# Editing a nanobody against NusB

The target was the transcription antitermination protein NusB from a Rhodospirillaceae bacterium.

Target sequence: MTQQNEKATGGSFAAKRLTRLVAVQALYQASYDEEDLGTILKRCLSESDAILNDEESGGERIGEKPDAQLLSQITQGVTQHRAALEEILAGALSEKFSAGRMEILLKTILLAGVFELHHHAEIPAGVIISDYVDVTHAFFNTKEPGLVNAVLDRLAKALRS

Starting nanobody, numbered sequentially rather than by an antibody scheme: QVQLVESGGGLVQPGGSLRLSCAASRSIRGFVRMGWYRQAPGKERESVASHFKGLFDDYADSVKGRFTISRDNAKNTVYLQMNSLKPEDTAVYYCTTRNFVTGEESWGQGTQVTVSS

Modelled complex:
Amino acid sequence: MTQQNEKATGGSFAAKRLTRLVAVQALYQASYDEEDLGTILKRCLSESDAILNDEESGGERIGEKPDAQLLSQITQGVTQHRAALEEILAGALSEKFSAGRMEILLKTILLAGVFELHHHAEIPAGVIISDYVDVTHAFFNTKEPGLVNAVLDRLAKALRS
Amino acid sequence: QVQLVESGGGLVQPGGSLRLSCAASRSIRGFVRMGWYRQAPGKERESVASHFKGLFDDYADSVKGRFTISRDNAKNTVYLQMNSLKPEDTAVYYCTTRNFVTGEESWGQGTQVTVSS
């Protein structure tokens, strides 16, 4: 009990970044899977432990699990508000996403970012943007992290002004 | 630091097949993405195949339908099955991953594939 509270406090940034990765993975799977979101989340949470156990990392060793409350807020919030979020995102982009899996993954990252910028006003926009850029780096190597940064920065200025 | 070691390259005739292996020094269960890249002499390194754990696999247009990426968690190994090989597939093939926590990229030293009669 005490250990969990101290661990969450001491490494909360790393735990929240992992939470956002897991949220994107779960939202992507929900786009193609007929399983309910709860089942998808349980599986993604279980598998996230393997990411935490990379002992060769030079970074902080993380025994911290994803923030289950934040994970639920993001995944349910994106699902609940999808049409509105897509409208906001479309207004910031000049081109629509195609049906390709890489493009749908990128769209999913952006939708999660827009959701948090809009609905998680207590979290600084820079923290949200930085974490989704890091999540983008997990999947993309070239222009996409820069695109995510630019789009979310523009939307943060519009949504939080 | 994870170490990645490629093997399975060699000389093969056009139309032939090879299976490349990428053995990791640690469990690969935590790798969000494993990729294969190749570099031909005088050309820039290009992505060939990417495995996104639990999501999908992605392929360069030039290899779609001929190459298949897969993983075996028990052996800590990622494979690239290469069928219907062409002379233009001749390159050094590298496997790579990125540590999500640290952002550190890891690359193997490469394995030579030569497709020639």

All structures and binding effects here were computed rather than measured, so they may be mistaken.

## Trial 1: Lysine in place of Arg26

Lysine in place of Arg26, in the binder's CDR1 loop, left predicted binding about the same. The arginine had rested against the target's Glu56, while the lysine lay against Glu55 and formed a salt bridge with Asp54. Either positive side chain seemed to suit this acidic stretch. The starting design remained the parent, the basis for further edits.

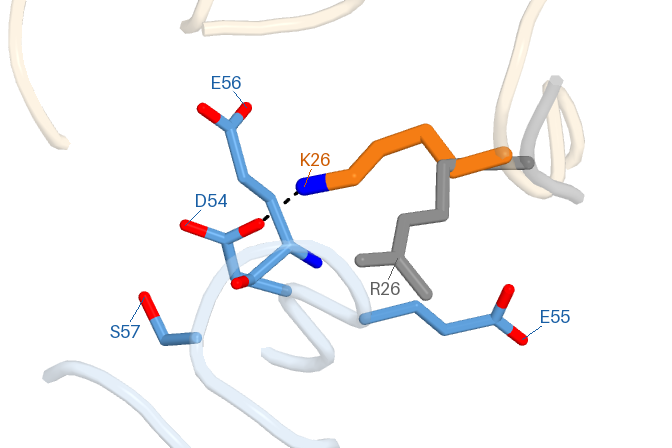
Lysine in place of Arg26, with the old side chain in gray, the new one in orange, and target residues Asp54, Glu55, Glu56 and Ser57 in blue. Throughout, dashed lines are the polar contacts of just the one model drawn; some don't hold up in repeat predictions, and the text doesn't count them.

## Trial 2: Leucine in place of Val32

Leucine in place of Val32, also in CDR1, was predicted to impair binding. Valine had touched the target's Ile51 and Phe139. Leucine kept Ile51 and reached Leu21, but lost Phe139. Both side chains are hydrophobic, so the difference probably lay in size and shape. The edit was dropped.

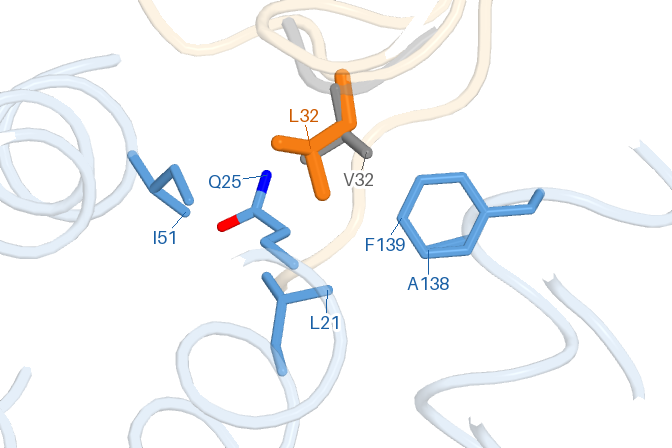
Leucine in place of Val32, with target residues including Leu21, Ile51 and Phe139.

## Trial 3: Serine in place of Lys53

With serine in place of Lys53 in CDR2, predicted binding was stronger. The lysine had only grazed the target's Glu47 and Ala50, and the serine made similarly faint contact with Gln25. Elsewhere, binder Val32 gained contact with target Leu21. Removing a long, little-used side chain may have let the loops settle closer. This design became the parent.

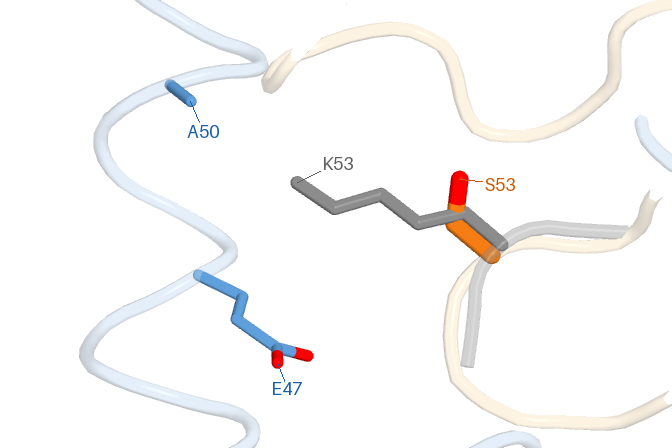
Serine in place of Lys53, with target residues Glu47 and Ala50.

## Trial 4: Leucine in place of Gly54

Leucine in place of Gly54, the next CDR2 residue, was predicted to improve binding. The backbone hydrogen bond to the target's Gln29 survived, and the new side chain lay against Cys44 and Glu47, plausibly covering surface that glycine had left bare.

Other contacts rearranged too. Binder Arg29 gained a salt bridge with target Glu47, and binder Arg33 traded contact with target Phe139 for a hydrogen bond to Asn141. Leu54 was carried forward alongside Ser53.

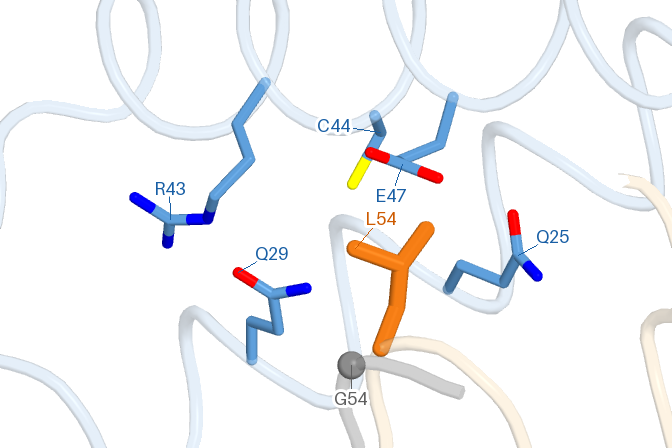
Leucine in place of Gly54, with target residues including Gln29, Cys44 and Glu47.

## Trial 5: Aspartate in place of Asn99

Aspartate in place of Asn99 in CDR3 weakened predicted binding. The asparagine had no lasting partner on the target, and the aspartate only brushed Ser57. The cost appeared to be indirect: binder Phe100 lost target Arg17 and Val135, and binder Val32 lost target Ile51. The new charge may have disturbed the loop's shape. Asn99 stayed.

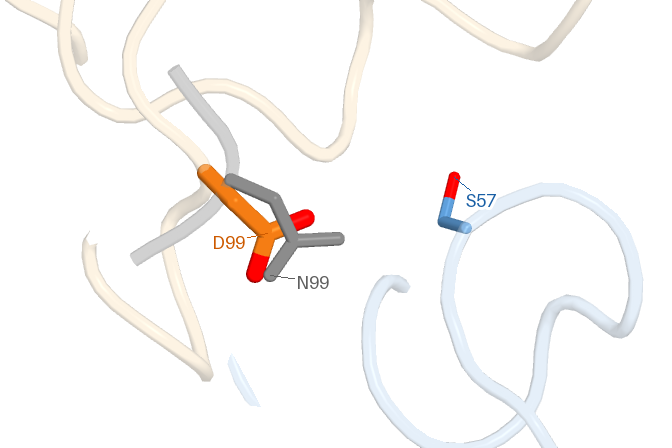
Aspartate in place of Asn99, with target residue Ser57.

## Trial 6: Leucine in place of Phe100

With leucine in place of Phe100 in CDR3, predicted binding was much weaker. The ring had spanned the target's Arg17, Leu18, Leu21, Val135 and Ala138. The replacement kept Leu18 and Leu21 and added Ile51, but gave up the rest. Being hydrophobic was apparently not enough without the reach to cover this patch, and the edit was discarded.

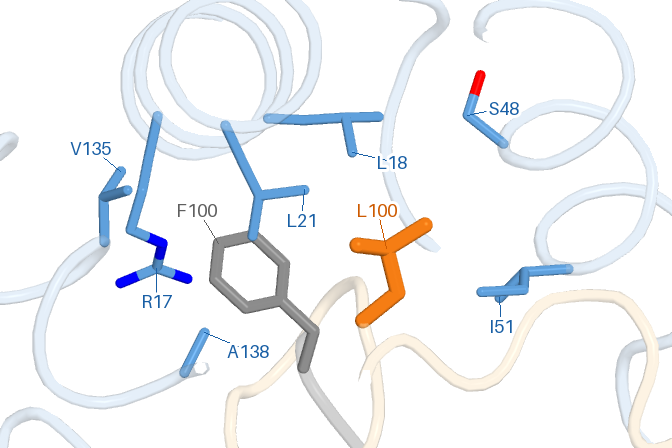
Leucine in place of Phe100, with target residues including Arg17, Leu18, Leu21, Ile51, Val135 and Ala138.

## Trial 7: Tyrosine in place of Phe100

Tyrosine in place of the binder's Phe100 was predicted to impair binding, though less severely than leucine. The ring still met the target's Leu21, Val135 and Ala138, but no longer Arg17 or Leu18. Accommodating a hydroxyl in a largely nonpolar site may have displaced it. The parent was unchanged.

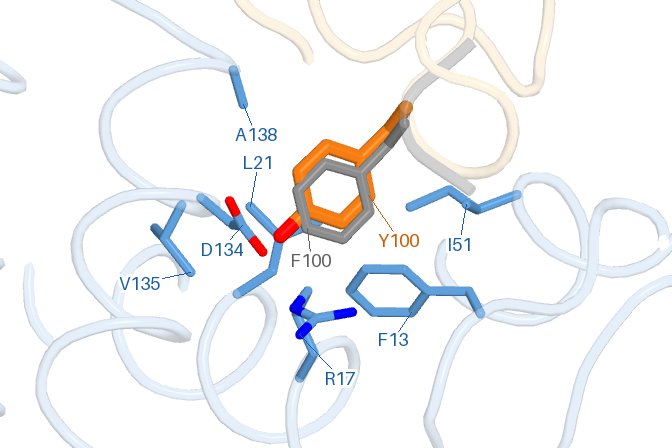
Tyrosine in place of Phe100, with target residues including Arg17, Leu21, Val135 and Ala138.

## Trial 8: Tryptophan in place of Phe52

Tryptophan in place of Phe52 in CDR2 made predicted binding far weaker. Phenylalanine had nestled against the target's hydrophobic Met102 and Phe139. The edited binder could not be placed reliably on the target, so there were no new contacts to interpret. Crowding by the larger ring was a reasonable guess. The parent kept Phe52.

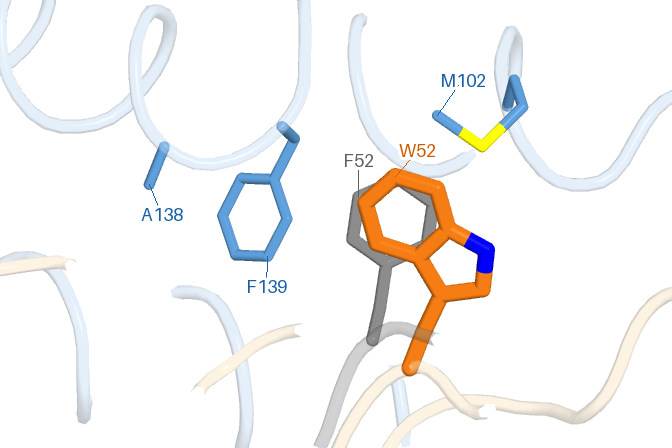
Tryptophan in place of Phe52, with target residues Met102, Ala138 and Phe139.

## Trial 9: Serine in place of Arg29

Serine in place of Arg29 in CDR1 was predicted to impair binding. Arginine had formed a salt bridge with the target's Glu47 and leaned on Ala50, whereas the short, neutral serine scarcely reached either. Binder Ser53 and Leu54 gained contacts with target Gln25, but these apparently did not make up for the lost charge pair. Arg29 was retained.

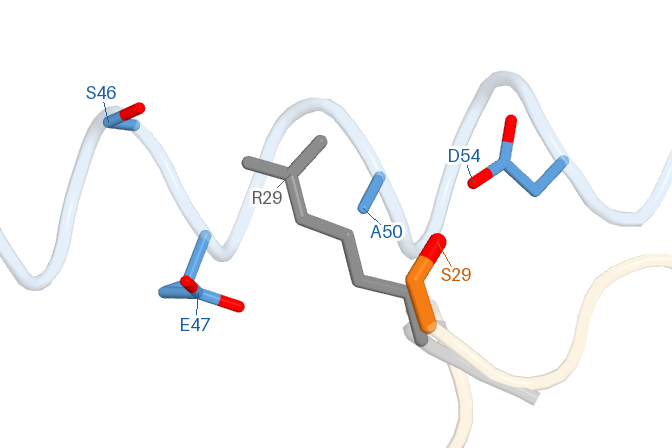
Serine in place of Arg29, with target residues Ser46, Glu47, Ala50 and Asp54.

## Trial 10: Lysine in place of Arg26

Lysine in place of Arg26, now on the parent carrying Ser53 and Leu54, made no appreciable difference to predicted binding. Arginine's contact with the target's Glu55 gave way to packing and a salt bridge with Asp54. As in trial 1, a new salt bridge brought no clear gain, perhaps because water competes well for such charges. The parent stood.

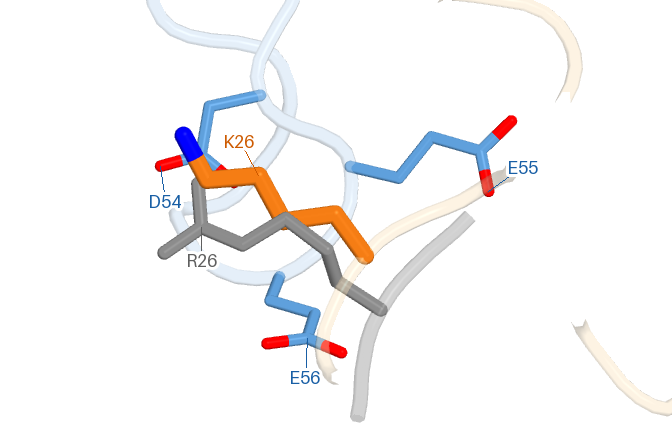
Lysine in place of Arg26, with target residues Asp54, Glu55 and Glu56.

## Trial 11: Valine in place of both Arg33 and Phe100

Valine in place of Arg33 in CDR1, together with valine in place of Phe100 in CDR3, was predicted to impair binding greatly. Position 33 exchanged its hydrogen bond to the target's Asn141 for contact with Phe139. Position 100 held on to target Leu21 and Ala138 but lost Arg17, Leu18 and Val135. That shrinking footprint echoed trial 6, although either edit could have contributed. Neither was kept.

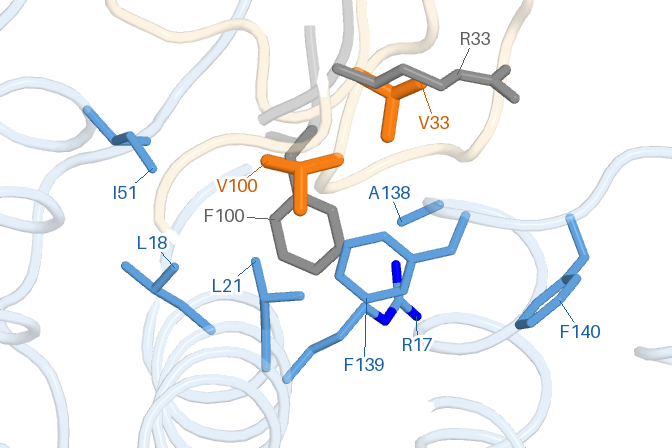
Valine in place of both Arg33 and Phe100, with target residues including Arg17, Leu21, Ala138 and Phe139.

## Trial 12: Tyrosine in place of Gly30, methionine in place of Val32

With tyrosine in place of Gly30 and methionine in place of Val32, both in CDR1, predicted binding was far weaker. Gly30 had skimmed the target's Ala50 and Ile51, while Val32 had sat against target Leu21, Ile51 and Phe139. No trustworthy bound arrangement emerged for the variant. The added bulk may have overcrowded the loop, but the edits could not be judged separately. Both were dropped.

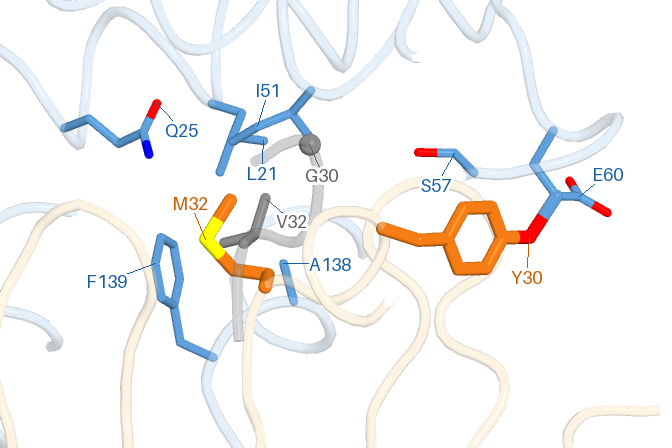
Tyrosine in place of Gly30 and methionine in place of Val32, with target residues including Leu21, Ile51 and Phe139.

## Trial 13: Arginine in place of Phe100, leucine in place of Gly103

Arginine in place of Phe100 and leucine in place of Gly103, both in CDR3, were predicted to improve binding greatly. Of the ring's old partners, arginine kept only the target's Leu18, but it added Ile51 and a hydrogen bond to Ser48. Its long carbon stem can lie along hydrophobic residues while its tip reaches a polar one. Leu103 settled against target Arg17 and Asp134, where glycine had made no stable contact.

The binder also shifted, bringing its Arg26 against target Glu60 and its Arg29 against target Glu47 and Ile51. Every earlier replacement of Phe100 had lost its packing on target Arg17, so Leu103 may have filled that gap. Neither edit was tried alone, however, and the credit belonged to the pair. Both entered the parent.

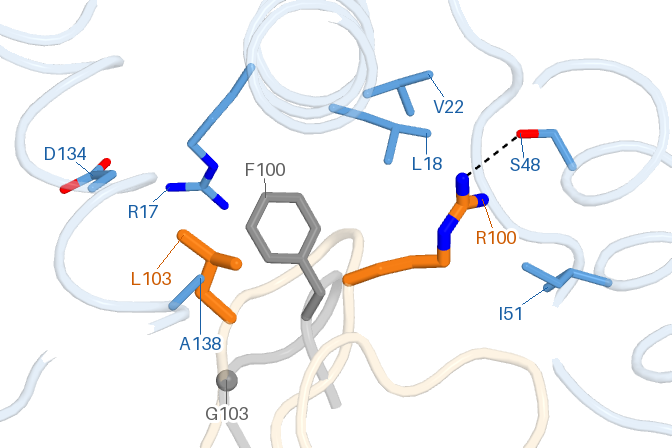
Arginine in place of Phe100 and leucine in place of Gly103, with target residues including Arg17, Leu18, Ser48, Ile51 and Asp134.

## Trial 14: Histidine in place of Arg29, phenylalanine in place of Val32

Histidine in place of Arg29 and phenylalanine in place of Val32, both in CDR1, left predicted binding much weaker. Histidine made a hydrogen bond to the target's Glu47, but lacked arginine's salt bridge and its packing against Glu47 and Ile51. Phenylalanine found no steady partner where valine had touched target Leu21 and Phe139, possibly because the ring did not fit. Either loss could have mattered, and the pair was set aside.

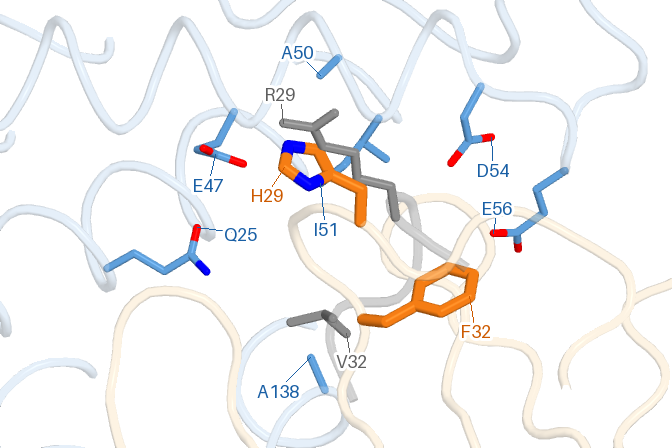
Histidine in place of Arg29 and phenylalanine in place of Val32, with target residues including Gln25, Glu47 and Ile51.

## Trial 15: Phenylalanine in place of Leu54

With phenylalanine in place of Leu54 in CDR2, predicted binding was essentially unchanged. The backbone hydrogen bond to the target's Gln29 and the contact with Glu47 persisted, while packing against Gln25 disappeared. The site seemed to accept either hydrophobic side chain without rewarding the larger one. Leu54 stayed.

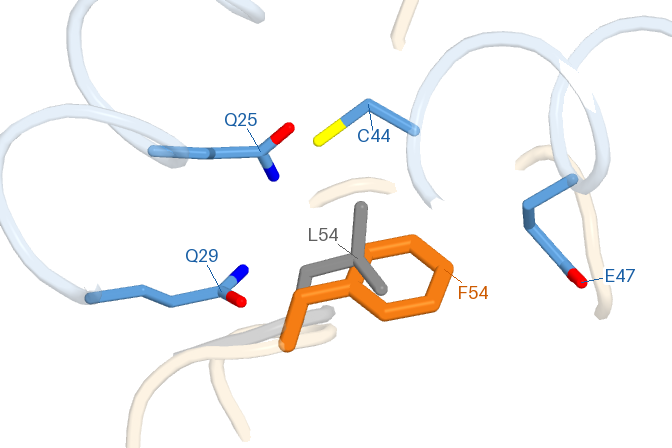
Phenylalanine in place of Leu54, with target residues Gln25, Gln29, Cys44 and Glu47.

## Trial 16: Leucine in place of Phe52

Leucine in place of the binder's Phe52 had little effect on predicted binding. It met the target's Met102 and Phe139 just as the ring had. Taken with the tryptophan result, this suggested a site suited to a moderately sized hydrophobic group, aromatic or not. The parent was left as it was.

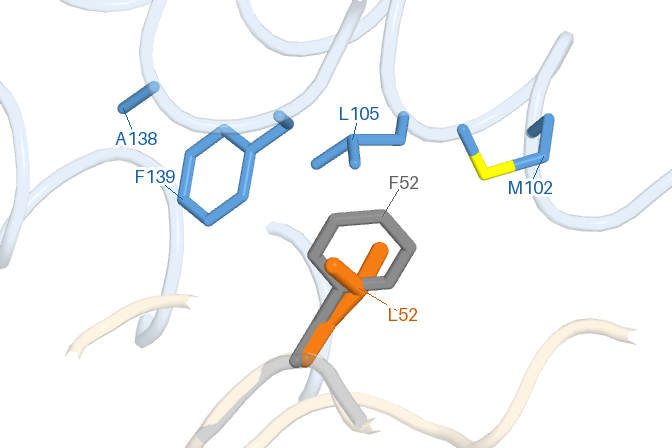
Leucine in place of Phe52, with target residues Met102, Leu105, Ala138 and Phe139.

## Trial 17: Asparagine in place of Leu54, valine in place of Phe56

Asparagine in place of Leu54 and valine in place of Phe56, both in CDR2, were predicted to impair binding severely. Asparagine kept the backbone bond to the target's Gln29 but replaced leucine's packing with a hydrogen bond to Glu47, which lost its salt bridge to binder Arg29. Phe56 had covered target Tyr28, Arg101, Met102 and Leu105, whereas valine reached only Arg101. Lost hydrophobic coverage and the broken charge pair were both plausible causes. Neither edit was carried forward.

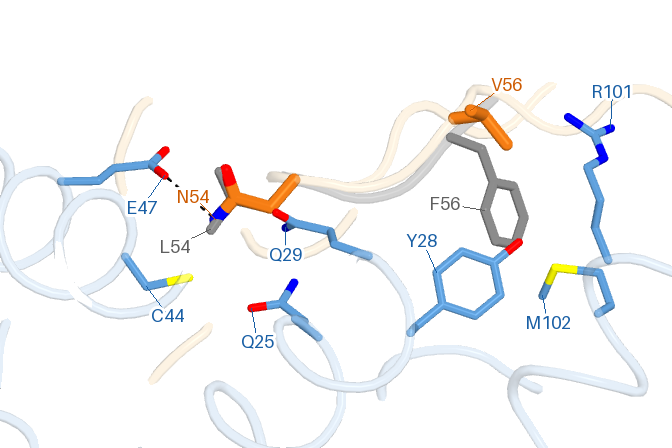
Asparagine in place of Leu54 and valine in place of Phe56, with target residues including Tyr28, Gln29, Glu47, Arg101 and Met102.

## Trial 18: Serine in place of Arg29

Serine in place of Arg29, this time on the parent carrying Arg100 and Leu103, gave weaker predicted binding. The salt bridge to the target's Glu47 vanished, and close packing against Glu47 and Ile51 dwindled to glancing contact. Binder Arg26 also lost target Glu60. Arginine's length and charge thus appeared useful both before and after the binder shifted, and the edit was dropped.

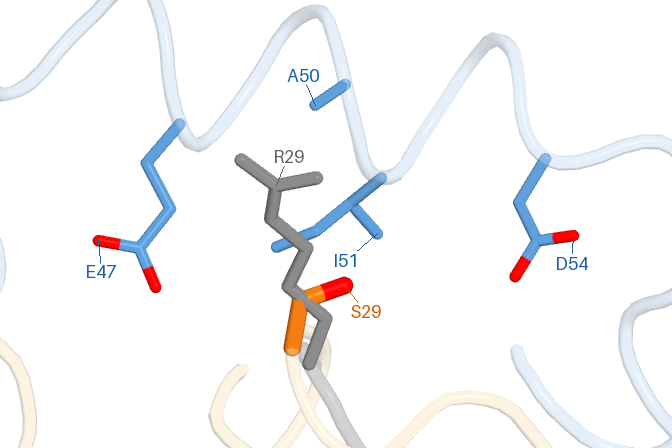
Serine in place of Arg29, with target residues Glu47, Ala50, Ile51 and Asp54.

## The best design and what NusB wants from a binder

The best design came from trial 13, and its predicted binding was far stronger than that of the start, with a confidently modelled interface. It carried serine in place of Lys53, leucine in place of Gly54, arginine in place of Phe100 and leucine in place of Gly103.

Final sequence: QVQLVESGGGLVQPGGSLRLSCAASRSIRGFVRMGWYRQAPGKERESVASHFSLLFDDYADSVKGRFTISRDNAKNTVYLQMNSLKPEDTAVYYCTTRNRVTLEESWGQGTQVTVSS

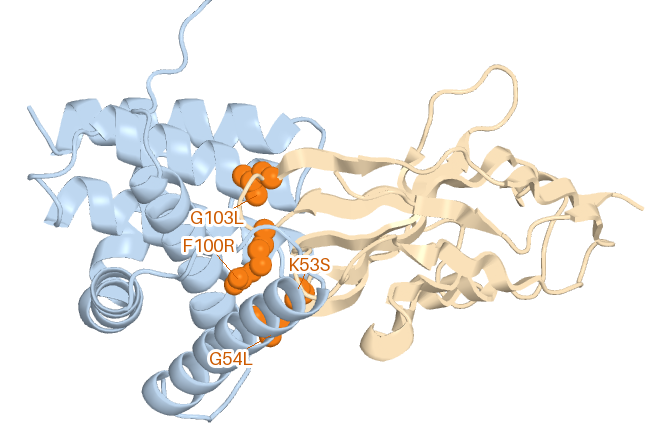
The whole final complex, with the target in pale blue, the binder in pale orange and the side chains that differ from the start as orange spheres.

The predictions favored a largely hydrophobic CDR2, with binder positions 52, 55 and 56 covering the target's Tyr28, Met102, Leu105 and Phe139. Phenylalanine or leucine served at 52, and likewise at 54 beside target Glu47, while a small serine was preferred to lysine at 53. Leu55 was never edited and Phe56 changed only in a pair, so their case rested mainly on contacts.

In CDR1, the predictions favored arginine at 29 to pair with target Glu47 and a compact valine at 32, while either arginine or lysine suited 26. In CDR3, they favored Arg100 and Leu103 together: a long side chain with a polar tip reaching target Leu18, Ile51 and Ser48, and a hydrophobic one against target Arg17 and Asp134. Hydrogen bonds from binder Arg33 and framework Tyr37 to target Asn141, and from the CDR3 backbone to target Arg17, added polar support.

The changes to avoid, by these predictions, were tryptophan at 52, extra bulk at 32, serine at 29, aspartate at 99, and leucine or tyrosine alone at 100, both of which gave up packing against the target's Arg17.